Q: What is the target, and where does the binder sit on it?

A: It is an uncharacterized 19.2 kDa protein from the rep-hol intergenic region of Haemophilus phage HP1. The site consists mostly of strands, with aromatic and hydrophobic side chains among many acidic ones. All structures and outcomes here are computed, and no experiment supports them.

Q: The target sequence is: MATVKKMLYQQLTAFLLTKLPKRYHGNFYSWIEDGKLLNEGRQVTENGIEVCHLSYNGVFHFEALPFNEISPAYLMAHIQVWVNENDPMRDVLDESEIPFDLDIIDDNTTDLIFTIAFREPLTAMEDNEGELKIDGVNYRLDEIEVFTAEEIDVVVRVEHEHPNGD

The starting design, a 72-residue minibinder, is: MDMKEEMELAVERHLEAARGNPNVDRAEARASLRRELKAIQRAHPDYPGAEETFNEQYRVFNRRFREIVAAH

Computed backbone of the complex, before any changes:
């Protein structure tokens, strides 16, 4: 069974869920904005190629965060550490800063929103039976047979269904 | 029309749509509103304090949207 390669924002979403109590999961949302395919990073590796780079903003919205139970600073720190450890492009991005907005609702709760610019390669593996042809060589997307109509619908619907129980 | 006024109208349209839809998807509604606010912001590249205004309008939306969803 083929597995879908997850975008960095999906990986960070899964990580943040591990840092939140289950009862809060329904108040945490993530999605992407401003997605672009950048015609860059056409680096050929031993058995693969970077087809393009994906550029997008991941939005991470913590609704009504009970800040006396779940510290905003704790989330800020884990996000920064995770990005530094898991995003190889972080050091070279022009937009490496992570803007956030904190809106205190009452004595116990806040809305907290992070917007994180990501840039990551979309990679493919050389494969004689692959349907991508680039400069005369056939490729197959890495670990992906994957964007079938149902899987494409699932990717589009991640913003709608939100992995956090929206 | 002033950028802030355009954003205020967009917020009202999205809130009205949410009132009429008890099955509104919360993440989709937020993402959709933000997409329109960002499009408005791009149309006014020289507006002073555009990022602050954007954040203010998103906060207004979130507070009012939460009340609508809770009432469903």
């Amino acid at each position: 069974m083929a597995t879908v390669k997850k975008m960095l924002y999906q990986q960070l979403t899964a990580f943040l869920l591990t840092k939140l109590p289950k009862r809060y999961h329904g108040n945490f949302y993530s999605w992407i904005e401003d997605g672009k395919l950048l015609n860059e990073g056409r680096q050929v590796t031993e058995n693969g190629i970077e087809v393009c780079h994906l550029s997008y903003n991941g939005v991470f919205h913590f609704e009504a965060l009970p800040f006396n139970e779940i510290s905003p600073a704790y989330l800020m720190a884990h996000i920064q550490v995770w990005v530094n450890e898991n995003d190889p492009m972080r050091d070279v991005l022009d937009e490496s800063e992570i803007p956030f907005d904190l809106d205190i609702i009452d004595d116990n709760t806040t809305d907290l929103i992070f917007t994180i610019a990501f840039r990551e390669p979309l990679t493919a593996m050389e494969d004689n039976e692959g349907e991508l042809k680039i400069d005369g060589v056939n490729y197959r997307l890495d670990e992906i047979e994957v964007f079938t109509a149902e899987e494409i619908d699932v990717v589009v619907r991640v913003e709608h269904e939100h992995p956090n129980g929206d | 029309m002033d950028m802030k006024e355009e954003m205020e109208l967009a917020v009202e349209r999205h809130l009205e749509a949410a009132r009429g839809n008890p099955n509104v998807d919360r993440a989709e509604a937020r993402a959709s509103l933000r997409r329109e606010l960002k499009a408005i912001q791009r149309a006014h590249p020289d507006y002073p304090g555009a990022e602050e205004t954007f954040n203010e309008q998103y906060r207004v939306f979130n507070r009012r949207f939460r009340e609508i969803v809770a009432a469903h």

How do they meet?

A: The binder's second helix lies against target Tyr29, Trp31 and Glu33, while its third faces target His61, Ile113, Asp101, Asp103 and Asp111. Each trial mutates the best design so far, called the reference, and is compared with it.

Q: What does Ala27→Thr do in trial 1?

A: Ala27, in the second helix, rests against target Tyr29. Predicted binding is greatly reduced, and the binder cannot be placed reliably. Threonine branches close to the backbone, which may suit this helical position poorly.

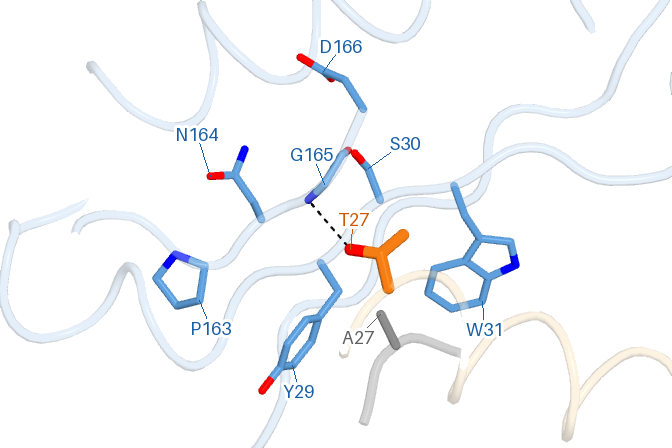
Ala27→Thr near target Tyr29 and Trp31, with the old side chain gray, the new one orange and target residues blue. The close-ups each come from a single predicted structure, whose polar contacts are dashed; a bond that most other predictions lack is treated as absent in the text.

Q: And Arg63→Lys in trial 2?

A: Arg63, in the third helix, forms a salt bridge with target Asp103 and a hydrogen bond to the Ile104 backbone. The mutation is predicted to be neutral and is not kept. Lysine holds no steady contact, but binder Asp25 and Arg66 now touch target Pro163 and Ile105, respectively, which may compensate.

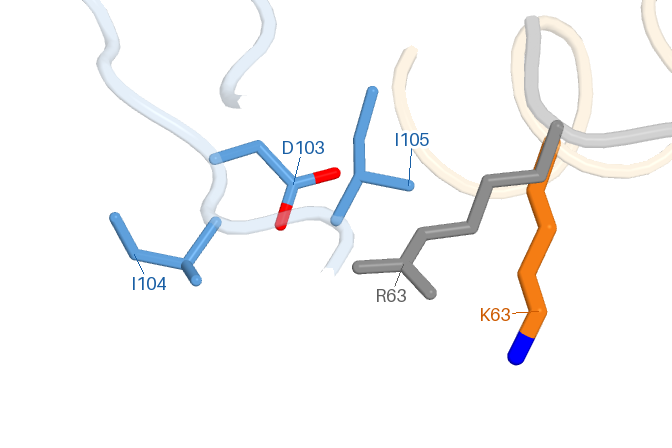
Arg63→Lys beside target Asp103, Ile104 and Ile105.

Q: Trial 3 pairs Tyr58→Leu with Arg59→His. What happens?

A: In the third helix, Tyr58 hydrogen-bonds to target His61 and packs against it and Ile113, while Arg59 pairs with target Asp101 and touches Asp103. The variant scores below the reference. It has no dependable pose, and the effects of the two mutations cannot be separated.

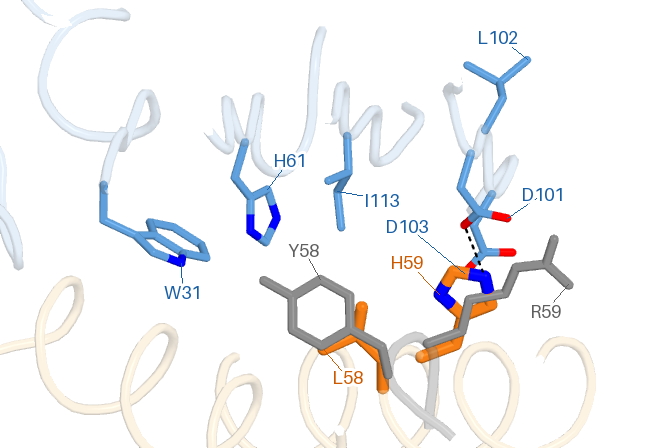
Tyr58→Leu and Arg59→His near target His61, Asp101, Asp103 and Ile113.

Q: What about Arg26→Lys in trial 4?

A: Arg26, in the second helix, leans on target Tyr29. Predicted binding is improved, and this becomes the reference. Lysine touches the same ring, so the contacts do not explain the gain.

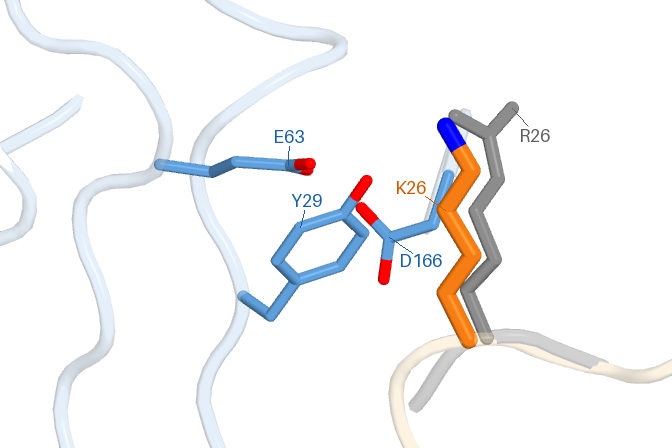
Arg26→Lys with target Tyr29, Glu63 and Asp166.

Q: How do Arg42→His and Tyr58→Leu fare in trial 5?

A: Arg42, in the second helix, only grazes target Asp34, while Tyr58 sits against target His61 and Ile113. The pair scores far below the reference, with no reliable placement. Leu58 is shared with trial 3, which casts suspicion on losing the tyrosine without isolating it.

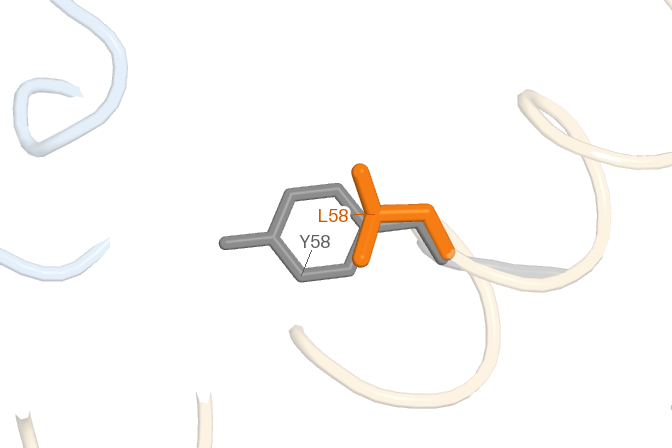
Tyr58→Leu, with the earlier binder overlaid on the new pose and no target residues drawn.

Q: Trial 6 is Ala31→Val. What follows?

A: Ala31, in the second helix, lies against target Trp31. The mutation is predicted to be deleterious. Valine keeps that contact and adds target Val154, but binder Arg30 leaves target Trp31 and binder Asn55 leaves target Asp101. The extra bulk may disturb how the helices sit.

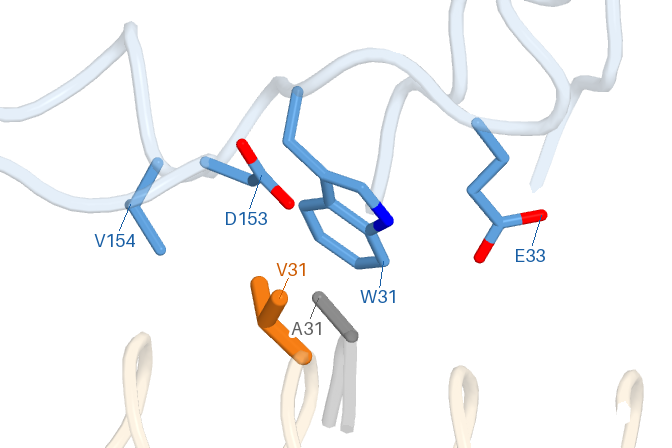
Ala31→Val near target Trp31, Glu33 and Val154.

Q: And Ala27→Asn in trial 7?

A: This again replaces the alanine on target Tyr29, and predicted binding is reduced. Asparagine keeps that contact and hydrogen-bonds to the backbone of target Glu159 and His160, but binder Lys26 loses target Tyr29, and binder Arg30 and Ala31 lose target Trp31. Polar contacts with the target's tail seem a poor exchange for packing on those rings.

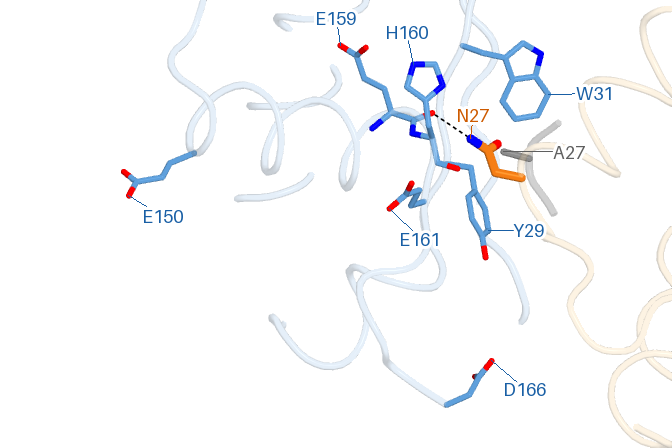
Ala27→Asn with target Tyr29, Trp31, Glu159 and His160.

Q: Trial 8 combines Asp25→Thr, Ala31→Val and Arg66→His. How does it compare?

A: Asp25, in a loop, has no steady partner, Ala31 touches target Trp31, and Arg66, in the third helix, forms salt bridges with target Glu63 and Asp111. The combination scores below the reference. Thr25 hydrogen-bonds to target Glu150, Val31 stays on Trp31, and His66 retains only a hydrogen bond to Glu63. Losing the salt bridges may matter, though Val31 is already unfavorable alone.

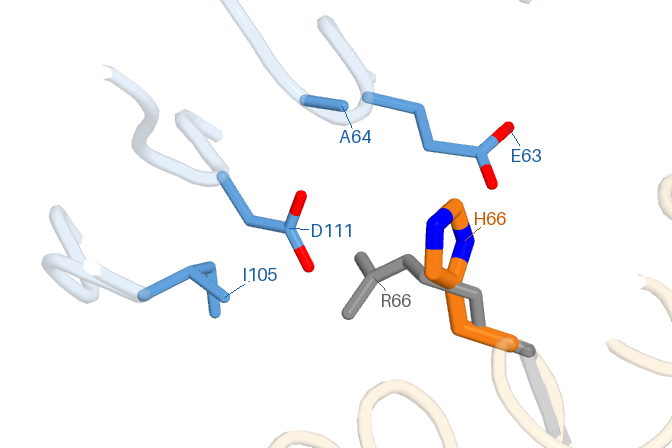
Arg66→His near target Glu63, Ile105 and Asp111.

Q: What does Arg35→Tyr do in trial 9?

A: Arg35, in the second helix, has no lasting contact with the target. Predicted binding is sharply reduced, and no trustworthy pose emerges. The contacts offer no explanation, although losing a positive charge near an acidic surface could contribute.

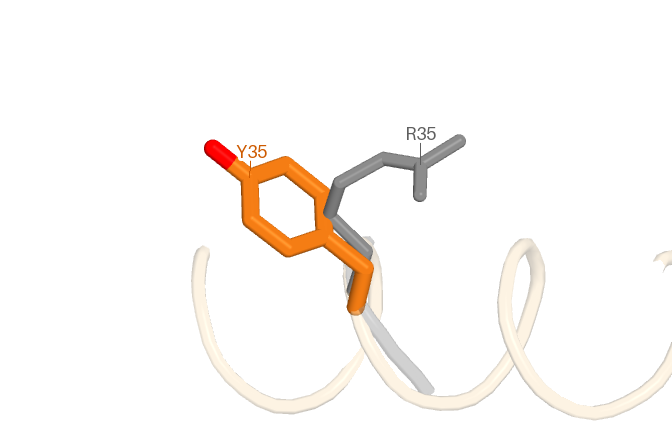
Arg35→Tyr, with the earlier binder superimposed on the new pose and no target residues drawn.

Q: And Arg63→Ile in trial 10?

A: Arg63 engages target Asp103, the Ile104 backbone and Ile105. The mutation is predicted to be strongly deleterious, leaving the binder's placement uncertain. Since lysine is tolerated here, the position probably favors a long, positive side chain over a branched hydrophobic one.

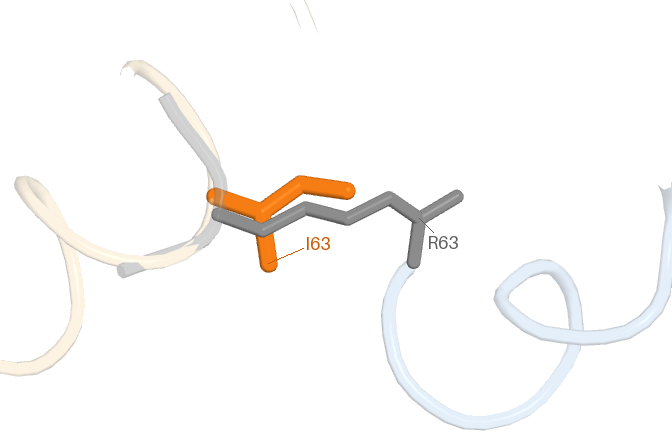
Arg63→Ile, with the earlier binder laid over the new pose and no target residues drawn.

Q: Trial 11 makes Glu28→Leu and Asn62→Arg. What is the result?

A: Glu28, in the second helix, brushes target Ala149 and Glu150, and Asn62, in the third, just reaches target His61 and Asp111. The pair scores below the reference. Leu28 finds no steady partner, while Arg62 forms salt bridges with target Asp101, Asp103 and Asp111. However, the binder shifts and its second helix loses contacts with target Tyr29 and Trp31, which may outweigh the new bridges.

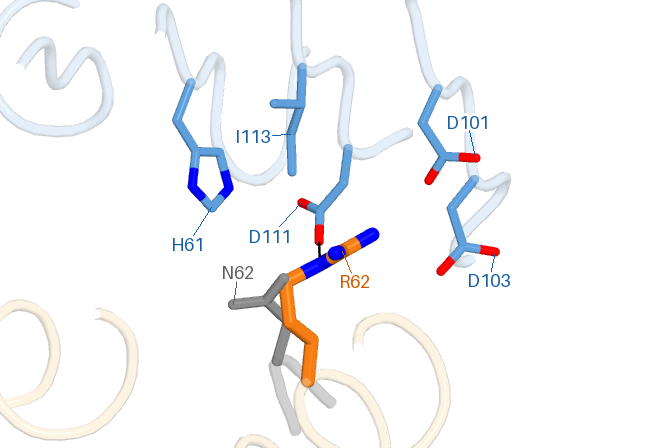
Asn62→Arg among target His61, Asp101, Asp103, Asp111 and Ile113.

Q: What about Arg30→Tyr with Asn62→Arg in trial 12?

A: Arg30, in the second helix, lies on target Trp31 and His61 and pairs with Glu63, while Asn62 has only its marginal contacts. Predicted binding is improved, and both mutations enter the reference. Tyr30 nestles among target Tyr29, Trp31 and His61 and hydrogen-bonds to Glu63. Arg62 again bridges the target's aspartate cluster and touches Ile113. The tyrosine plausibly anchors the second helix while the arginine secures the third, but neither is tested alone.

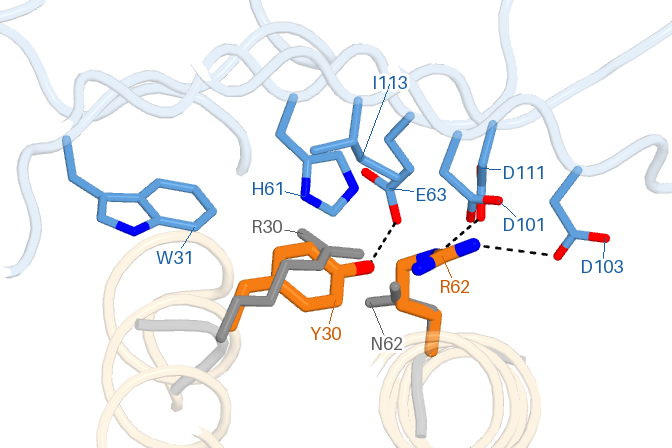
Arg30→Tyr and Asn62→Arg with target Trp31, His61, Glu63, Asp101, Asp103 and Asp111.

Q: How does Arg66→Asn fare in trial 13?

A: Arg66 pairs with target Glu63 and Asp111. Predicted binding is essentially unchanged, so the reference keeps arginine. Asn66 hydrogen-bonds to Glu63, and binder Arg63 picks up a salt bridge with Asp111, perhaps covering the loss.

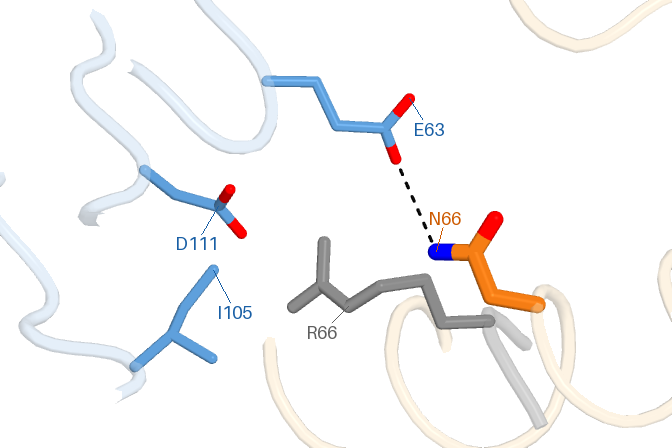
Arg66→Asn beside target Glu63, Ile105 and Asp111.

Q: And Arg34→His in trial 14?

A: Arg34, in the second helix, lies across target Trp31, Glu33 and Val59, with a salt bridge to Glu33. The variant scores above the reference and replaces it. Histidine keeps that packing and hydrogen-bonds to Glu33, as does the backbone of binder Arg35. The shorter side chain may let the helix settle closer, even though binder Lys38 and Arg66 lose salt bridges.

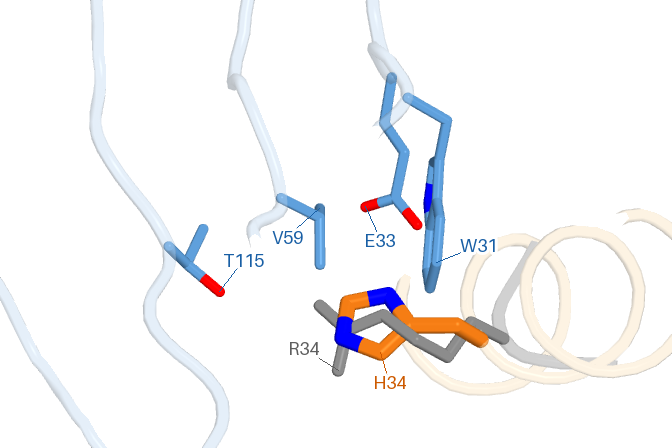
Arg34→His with target Trp31, Glu33, Val59 and Thr115.

Q: Trial 15 pairs His34→Tyr with Tyr58→Ile. What happens?

A: His34 contacts target Trp31, Glu33 and Val59, and Tyr58 contacts target His61 and Ile113. Together the mutations are predicted to be highly deleterious, and the pose is unreliable. Crowding by the larger ring at 34, loss of the ring at 58, or both could be responsible.

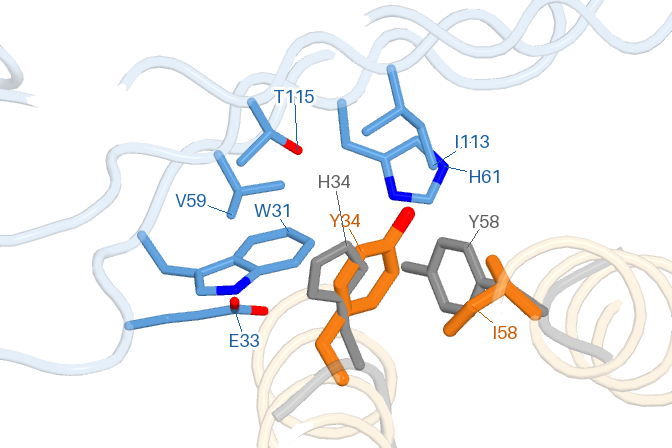
His34→Tyr and Tyr58→Ile near target Trp31, Glu33, Val59, His61 and Ile113.

Q: What does Arg59→Tyr do in trial 16?

A: Arg59 forms a salt bridge with target Asp101 and touches Asp103. Predicted binding is reduced. Tyrosine keeps only the Asp103 contact, binder Arg63 loses its bridge to that residue, and binder Glu51 comes close to the like-charged target Asp101. This acidic patch appears to favor a positive partner.

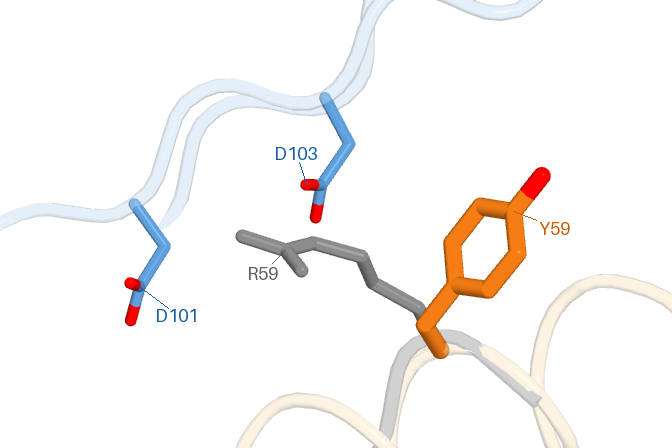
Arg59→Tyr beside target Asp101 and Asp103.

Q: And Arg62→Lys in trial 17?

A: Arg62 spans target Asp101, Asp103 and Asp111 and rests on Ile113. The variant scores far below the reference. Lysine touches target His61 but bridges only to Asp111, and binder Arg63 loses its bridge to Asp103. Charge alone seems insufficient, probably because arginine's broad guanidinium group can engage several carboxylates at once.

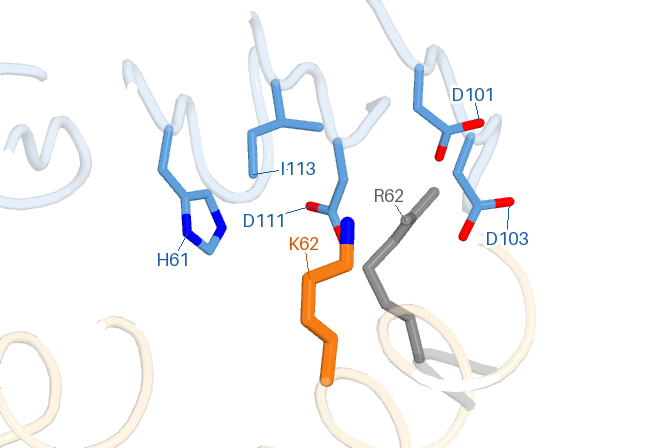
Arg62→Lys among target His61, Asp101, Asp103, Asp111 and Ile113.

Q: Trial 18 is Ala27→Met. How does it compare?

A: Ala27 still rests on target Tyr29. The mutation is predicted to be beneficial and is carried forward. Methionine meets the same ring and may cover it better, being flexible and nonpolar, without threonine's branching or asparagine's amide.

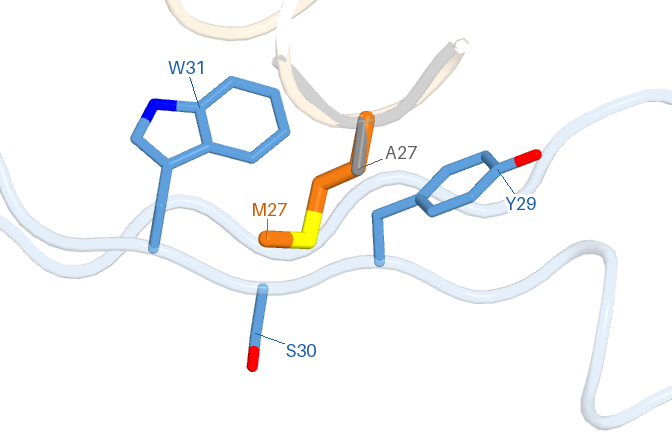
Ala27→Met beside target Tyr29, Ser30 and Trp31.

Q: What about Leu33→Ala, His34→Arg and Ala50→Pro in trial 19?

A: Leu33, in the second helix, and Ala50, in the third, make no steady contact, while His34 lies on target Trp31, Glu33 and Val59. The variant scores slightly above the reference and takes its place. Ala33 and Pro50 stay off the interface. Arg34 regains its salt bridge with target Glu33, keeps Val59 and hydrogen-bonds to Thr115, but binder Tyr58 loses target His61. No single mutation can claim the small gain, so it does not overturn trial 14.

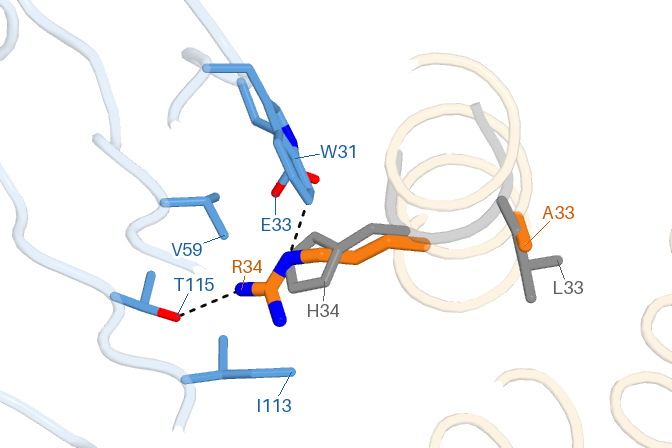
His34→Arg and Leu33→Ala with target Trp31, Glu33, Val59 and Thr115.

Q: Which design is best overall?

A: The design from trial 19 scores far above the start and has a confidently predicted interface. It carries Arg26→Lys, Ala27→Met, Arg30→Tyr, Leu33→Ala, Ala50→Pro and Asn62→Arg, with position 34 back at arginine.

Its sequence is: MDMKEEMELAVERHLEAARGNPNVDKMEAYASARRELKAIQRAHPDYPGPEETFNEQYRVFRRRFREIVAAH

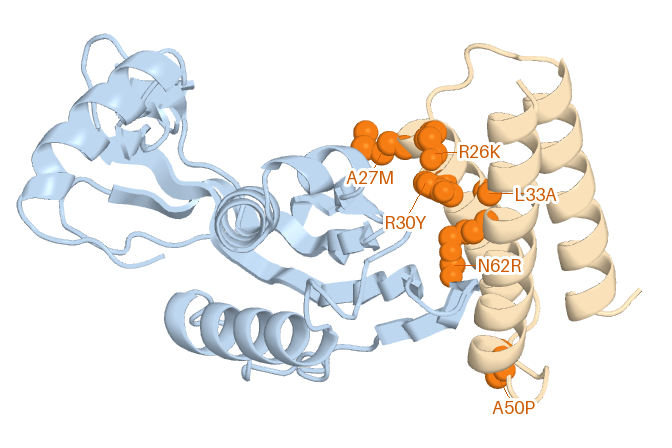
The whole final complex, with the target pale blue, the binder pale orange and side chains that differ from the start as orange spheres.

Q: So what does this target want from a binder?

A: The predictions favor close packing from the second helix and positive charge from the third. Over target Tyr29 and Trp31, that means methionine at binder position 27, a small alanine at 31, and tyrosine at 30, whose benefit is seen only together with Arg62. Lysine is preferred to arginine at 26, and in the final model it pairs with target Glu63. Position 34 accepts histidine or arginine, either of which can pack against target Val59 while bonding to Glu33.

Facing target Asp101, Asp103 and Asp111, the predictions favor arginine specifically at binder position 62, supported by Arg59 and by arginine or lysine at 63. Position 66 is more forgiving and tolerates asparagine. Binder Tyr58, against target Ile113, looks worth keeping, although it is only ever replaced alongside another mutation.

The predictions argue against threonine or asparagine at 27, valine at 31, lysine at 62, and trading the arginines at 35, 59 or 63 for aromatic or hydrophobic residues. They also disfavor designs that gain contacts elsewhere while loosening the packing on target Tyr29 and Trp31.